Scientist: The target is the putative monooxygenase YcnE from unclassified Chloroflexota: MIMITGNFAIVPSRRGEFLAFARELVEQERDTPGCLAFAIYEDVTRENHFLMLEQWADSEALDHHTATPEFDQNDSALNSFIDGEPGWDEYEFDA

The starting binder is a nanobody: EVQLVESGGGVVQPGGSLRLSCVASRIDSRIIRLAWYRQTPGNQRDWLATISIKGTATYADSVKGRFTVSRDNAKNTVYLQMNSLRPEDTALYYCRDALFAYWGQGTLVTVSS

Predicted complex (target, then binder):
């Protein structure tokens, strides 16, 4: 099992657009084969600061997903909202 | 900001081998999960392989058995070993952070007699 965390802030003036994008992204990603969990949480103490949490069954599922044109489109869109530098981490667990 | 730099491209004869390298430009930047792509003029980038931080590799069918991805975490470097090269492997080769859209500039590989 692979867990991915992403911490980021968004451009405040684009909050409404981001939330609409984020809802669609979460719905799409939860339907992806091998996606065990996908959620976006907002830091209750820092407006416009988010944690993206992903869980994937294995490298086969994750890597085939990240190789798709749809992933590239969604990644590009996500990055367009980000203010500053995001922080991504990966954790691998034996089954 | 993390910048990725590819190197090791060149001209090689059919059947030959070549090893590409991908290095993060800053020593304090860690490559977590890295993918290799290639591109020919007028075409989209083709995914080739991805390697996790623990060294688990996934390959596109087109290169499985000929290409091997590996990493040296002490050097913050990921390698693509290309064996049994064919003229159709001629392309610009890129590394990319697989989880995030940081791309290198690419390194040219030409396979010709």
């Amino acid at each position: 099992m692979i867990m991915i965390t992403g911490n980021f802030a968004i451009v405040p003036s684009r909050r409404g657009e981001f939330l609409a994008f984020a809802r669609e992204l979460v719905e799409q990603e939860r339907d992806t084969p091998g996606c065990l969990a996908f959620a976006i949480y907002e830091d209750v103490t820092r407006e416009n600061h988010f944690l993206m949490l992903e869980q994937w069954a294995d490298s086969e599922a994750l890597d085939h997903h990240t190789a798709t044109p749809e992933f590239d489109q969604n990644d590009s869109a996500l990055n367009s909202f980000i203010d500053g530098e995001p922080g991504w981490d990966e954790y691998e667990f034996d089954a | 900001e993390v910048q990725l730099v590819e190197s090791g491209g060149g001209v090689v004869q059919p059947g030959g081998s070549l090893r590409l390298s991908c290095v993060a430009s800053r020593i304090d930047s860690r490559i977590i999960r890295l993918a290799w792509y290639r591109q020919t003029p007028g075409n989209q980038r083709d995914w080739l392989a991805t390697i996790s931080i623990k060294g688990t590799a996934t390959y596109a069918d087109s290169v499985k058995g000929r290409f091997t991805v590996s990493r040296d975490n002490a050097k913050n470097t990921v390698y693509l070993q290309m064996n049994s090269l064919r003229p159709e492997d001629t392309a610009l080769y890129y590394c990319r952070d697989a989880l995030f859209a940081y791309w290198g500039q690419g390194t040219l590989v030409t396979v010709s007699s």

Numbering is sequential along each chain, with no antibody scheme. What is the site like?

Colleague: It spans the target's helical residues between Ser59 and Asp75, and strands bearing Ile4, Trp88, Glu90 and Glu92. Every structure and outcome here is computed, so read each effect on binding as a prediction rather than a measurement.

Scientist: The first step is I53V in CDR2, where Ile53 grazes the target's Glu90 and Glu92. How is predicted binding affected?

Colleague: Positively, so this becomes the template, the best design so far, on which swaps are made. Val53 only brushes target Glu90. Elsewhere, binder Arg33 gains packing on target Glu90 and binder Leu99 on target Leu62, while other contacts disappear. The smaller side chain may let the loops settle differently.

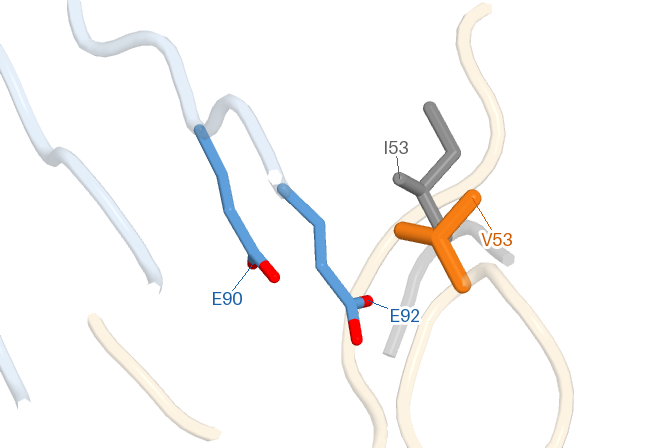
I53V beside target Glu90 and Glu92, with the old side chain gray, the new one orange and target residues blue. Dashes in these pictures mark polar contacts in a single prediction; the text counts only contacts that most of the models share.

Scientist: In CDR3, Phe100 rests against target Trp88. Up, down, or flat: predicted binding after F100Y?

Colleague: Down, so the template stays. Tyr100 hydrogen-bonds to the backbone of target Pro86 and Trp88, but binder Arg96 loses its bond to target Thr66, and binder Leu99 leaves target Leu62. Those losses may outweigh the gains.

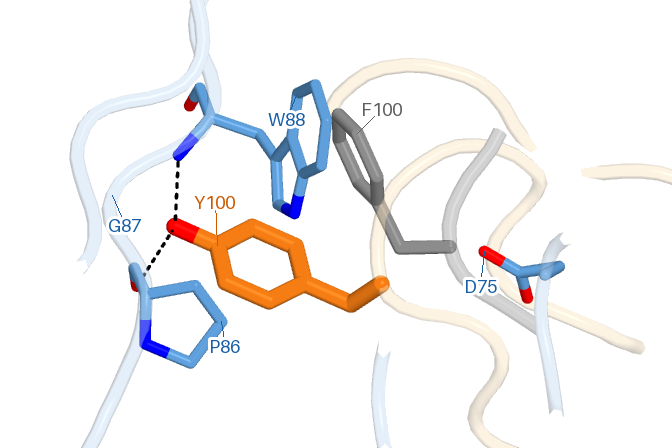
F100Y with target Pro86, Gly87 and Trp88.

Scientist: Binder Ala101 just reaches target Asp75. Is the A101I variant expected to bind less or more avidly than the template?

Colleague: About equally, and it isn't kept. Ile101 lies against target Phe71, Asp72 and Asp75, but the added contact brings no evident benefit.

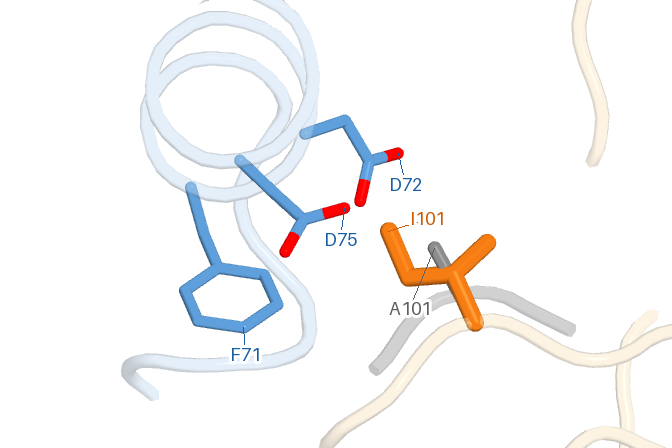
A101I with target Phe71, Asp72 and Asp75.

Scientist: Arg33 in CDR1 forms salt bridges with target Asp63 and Glu90, hydrogen-bonds to Ser59 and touches Leu62. Binder Leu99 contacts target Ile4, Leu62 and Glu90. Following R33V and L99I, how does modelled binding compare with the template's?

Colleague: It is far worse, with no reliable bound arrangement. Valine cannot pair with acids, and isoleucine branches closer to the backbone than leucine, so either swap could be responsible.

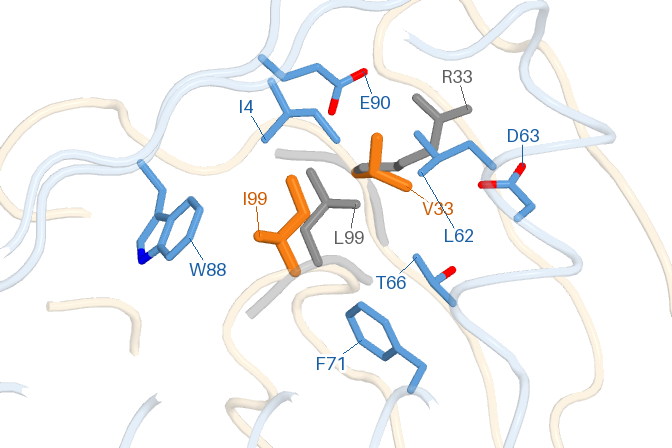
R33V and L99I laid onto the template's pose, near target Ile4, Asp63 and Glu90.

Scientist: Binder Ala98 skims target Thr66 and Phe71, and binder Phe100 meets target Trp88. How do A98V and F100Y together affect predicted binding?

Colleague: Positively, and both enter the template. Val98 packs against target Thr66, while Tyr100 lies on target Gly87 and Trp88 and hydrogen-bonds to the latter's backbone. Binder Leu99 also shifts from target Leu62 to Trp88. Since F100Y alone does worse, valine makes the difference here, perhaps by filling space that alanine leaves open.

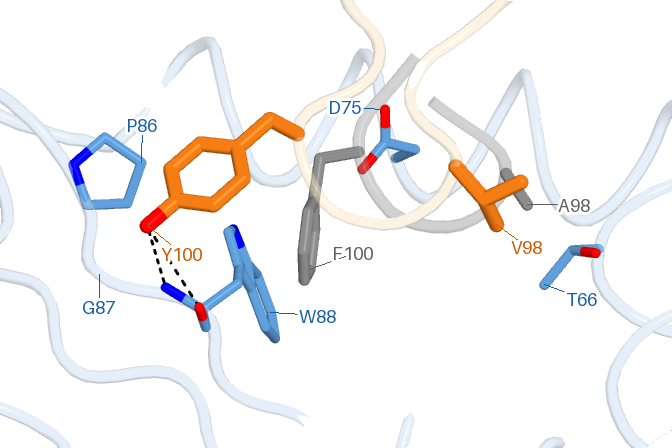
A98V and F100Y with target Thr66, Gly87 and Trp88.

Scientist: Binder Leu99 now sits against target Ile4 and Trp88. After L99P, is computed binding up, down, or flat?

Colleague: Down. Pro99 keeps contact with target Trp88 and adds a backbone hydrogen bond to it, but no longer reaches Ile4. Binder Tyr100 also slips off target Gly87. Leucine's longer hydrophobic reach probably matters, and proline may constrain the loop.

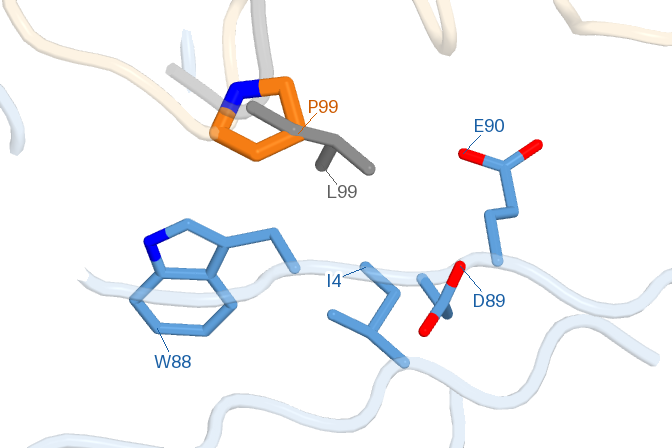
L99P with target Ile4 and Trp88.

Scientist: Thr50 in CDR2 touches target Asp63, and binder Leu99 still meets target Ile4 and Trp88. With T50I and L99D, is the binder predicted to hold less or more avidly?

Colleague: Far less avidly, and its placement becomes uncertain. Aspartate puts charge against hydrophobic groups, while isoleucine removes a hydroxyl beside an acid. Both are plausible costs.

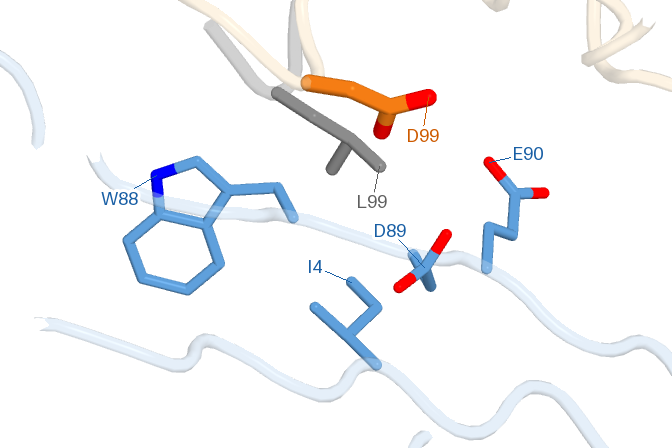
L99D laid onto the template's pose, near target Ile4, Trp88 and Glu90.

Scientist: R33Q and L99F replace the binder's bridge between target Asp63 and Glu90 and its contact with Ile4 and Trp88. How does predicted binding compare with the template's?

Colleague: It is much worse, without a dependable pose. Glutamine can hydrogen-bond but lacks the positive charge, and phenylalanine may be too bulky. This step cannot separate the two.

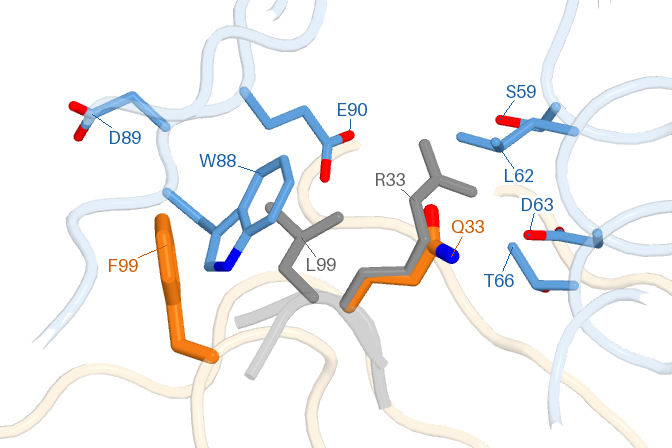
R33Q and L99F laid onto the template's pose, near target Asp63, Trp88 and Glu90.

Scientist: Binder Ile32 has no steady partner now, and Ala101 only grazes target Asp75. How is modelled binding affected by I32R with A101G?

Colleague: Positively, and both join the template. Neither new residue contacts the target consistently, though binder Lys54 gains a hydrogen bond to the backbone of target Glu92. Positive charge near an acidic site or a more flexible CDR3 might help, but the contacts don't settle it.

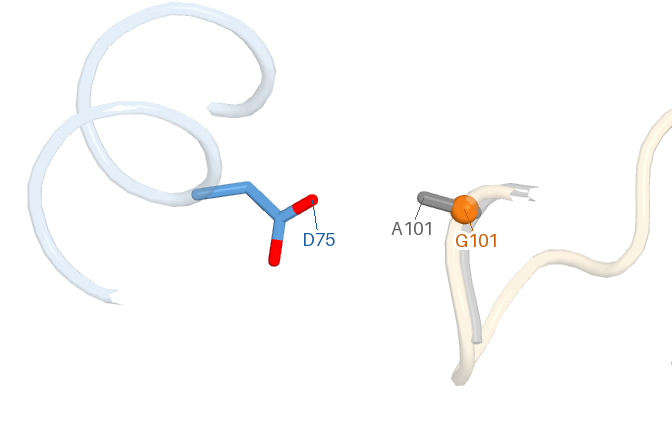
A101G with target Asp75.

Scientist: T50K and K54T change that lysine and the threonine lying against target Asp63. Up, down, or flat for predicted binding?

Colleague: Sharply down, with no trustworthy pose. Lysine beside an aspartate sounds attractive, but binder position 50 may lack room for it. Losing Lys54 could also contribute.

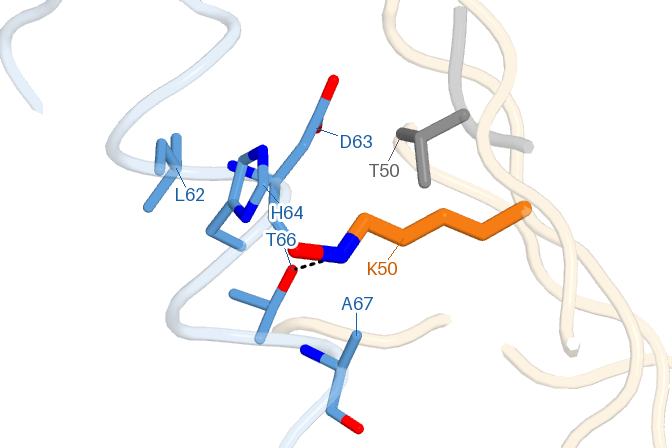
T50K with target Asp63, Thr66 and Ala67.

Scientist: Binder Thr58 touches target Glu60 and hydrogen-bonds to Asp63, and binder Tyr100 covers target Gly87 and Trp88. Is the T58I and Y100N variant expected to bind less or more avidly?

Colleague: Much less avidly. Ile58 still touches target Asp63, and Asn100 target Trp88, but both positions lose their hydrogen bonds and some packing. New contacts from CDR1, including a salt bridge from Arg30 to target Asp89, apparently cannot compensate.

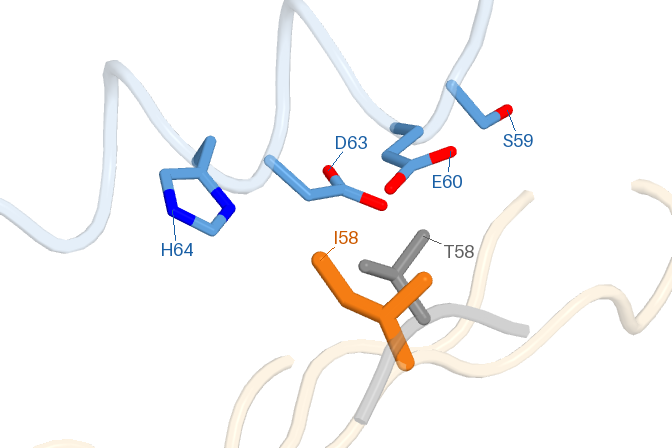
T58I with target Glu60 and Asp63.

Scientist: Take binder Thr58 alone, with its contacts to target Glu60 and Asp63. Following T58H, how does computed binding compare?

Colleague: It is worse than the template's. His58 keeps those contacts, hydrogen bond included, and adds target Ser59. However, binder Trp47 leaves target His64, binder Thr56 leaves target Ser59, and binder Lys54 loses its backbone bond. The larger ring may nudge its neighbors out of place.

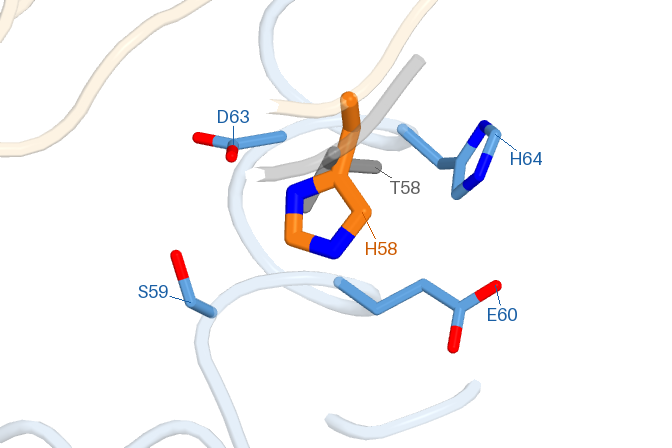
T58H with target Ser59, Glu60, Asp63 and His64.

Scientist: Binder Thr50 rests on target Asp63, while binder Tyr102 hardly reaches target Glu85. How do T50Y and Y102L affect predicted binding?

Colleague: Very negatively, and no convincing complex emerges. Crowding at position 50 would fit all the larger residues tried there, although each comes with another swap.

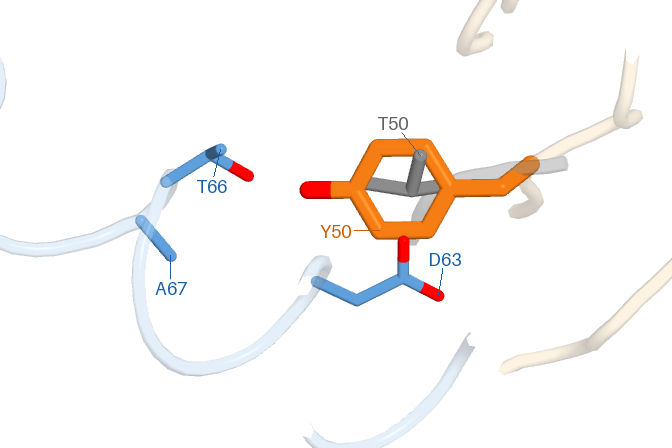
T50Y with target Asp63, Thr66 and Ala67.

Scientist: Binder Arg33 pairs with target Asp63 and Glu90, and binder Ser52 hydrogen-bonds to target Glu92. Up, down, or flat: modelled binding after R33L and S52T?

Colleague: Far down, with the pose unresolved. Threonine retains a hydroxyl whereas leucine cannot form salt bridges, so I suspect R33L, though its effect isn't isolated.

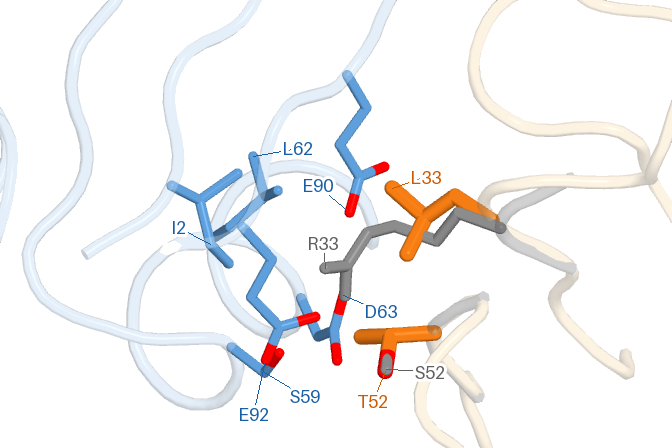
R33L and S52T laid onto the template's pose, near target Asp63, Glu90 and Glu92.

Scientist: R33N and L99M replace that same bridging arginine and the leucine on target Ile4 and Trp88. Is this variant predicted to bind less or more avidly?

Colleague: Far less avidly, again without a clear placement. Methionine stays hydrophobic, but asparagine is short and neutral, so losing the link between the acids is the likelier cause.

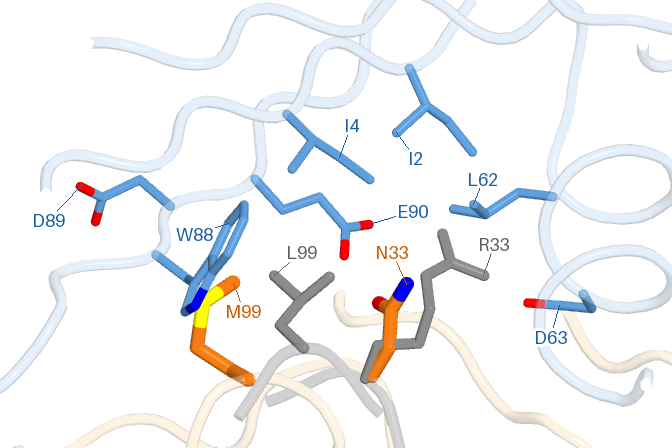
R33N and L99M laid onto the template's pose, near target Ile4, Asp63, Trp88 and Glu90.

Scientist: In CDR2, Thr56 leans on target Ser59 and Tyr59 brushes target His64. Following T56S and Y59R, how does predicted binding compare?

Colleague: It is comparable, so the template stands. Ser56 only skims target Ser59 and Glu92, and Arg59 finds no steady partner. The original contacts seem to contribute little.

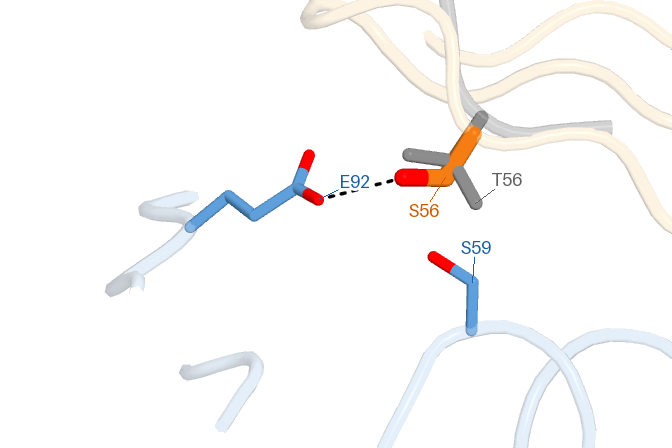
T56S with target Ser59 and Glu92.

Scientist: Binder Lys54 lies along target Glu92 and hydrogen-bonds to its backbone. How is computed binding affected by K54E?

Colleague: It isn't, really, and lysine stays. Glu54 still touches target Glu92 despite their like charges. Binder Arg96 gains a salt bridge with target Asp75, which may offset the repulsion.

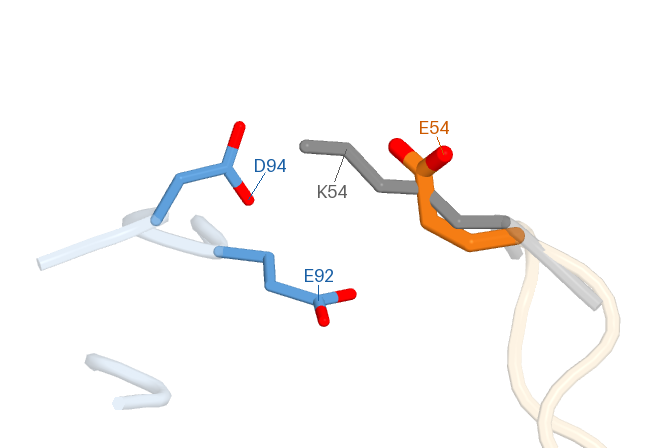
K54E with target Glu92 and Asp94.

Scientist: Binder Val98 sits against target Thr66. After V98S, is predicted binding up, down, or flat?

Colleague: Down. Ser98 loses that packing and merely grazes target Phe71, and new contacts from binder Arg30 and Leu99 don't rescue it. This supports the idea that valine's nonpolar bulk is useful here.

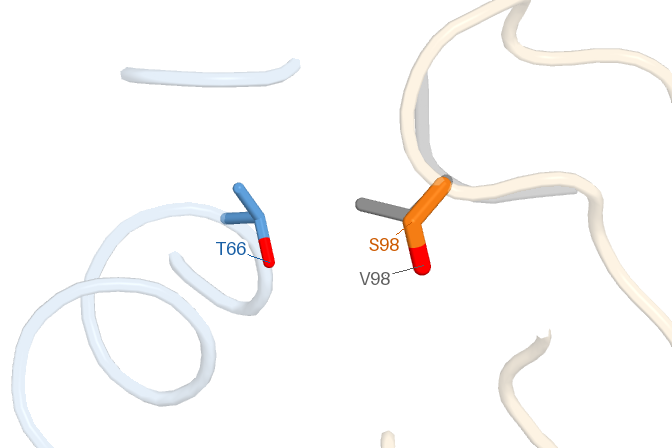
V98S with target Thr66.

Scientist: Binder Thr56 contacts target Ser59. Is the T56Q variant expected to bind less or more avidly than the template?

Colleague: About equally, so it isn't adopted. Gln56 makes only glancing contact with target Ser59 and Glu92. As with serine, the position appears tolerant.

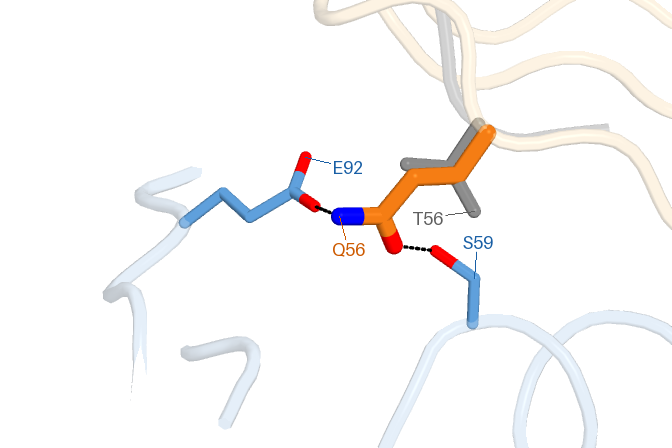
T56Q with target Ser59 and Glu92.

Scientist: Which design comes out best overall?

Colleague: The one carrying I32R, I53V, A98V, F100Y and A101G. It is predicted to bind far better than the start, with a confidently modelled interface.

Its sequence is: EVQLVESGGGVVQPGGSLRLSCVASRIDSRIRRLAWYRQTPGNQRDWLATISVKGTATYADSVKGRFTVSRDNAKNTVYLQMNSLRPEDTALYYCRDVLYGYWGQGTLVTVSS

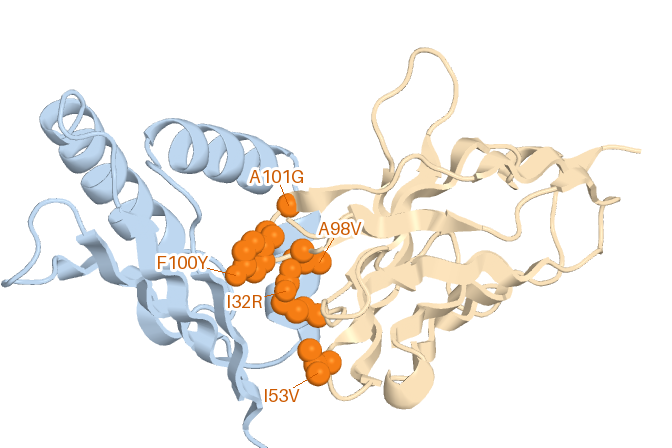
The final complex, with the target pale blue, the binder pale orange and side chains that differ from the start as orange spheres.

Scientist: So what does this target want from a binder?

Colleague: The predictions favor charge pairing at its acids and closely fitted packing nearby. Binder Arg33 supplies a long, positive side chain between target Asp63 and Glu90. Every variant lacking it fares far worse, although each carries a second swap. Binder Arg96 pairs with target Asp72, Trp47 covers target His64 and Ala67, and Ser52 bonds to target Glu92, but none is tested alone. Beside target Asp63, small polar threonines are favored at binder positions 50 and 58.

In CDR3, the predictions favor a compact hydrophobic Val98 on target Thr66, and Leu99 reaching target Ile4 and Trp88. An aromatic ring at binder position 100 suits target Trp88, with tyrosine coming out ahead only alongside Val98. Binder positions 54, 56, 59 and 101 look more forgiving.

The swaps to avoid, on these predictions, are those that neutralize binder position 33, enlarge 50 or 58, shrink 98, or put proline or an acid at 99. A new contact is no assurance of better predicted binding, especially when neighboring contacts are lost with it.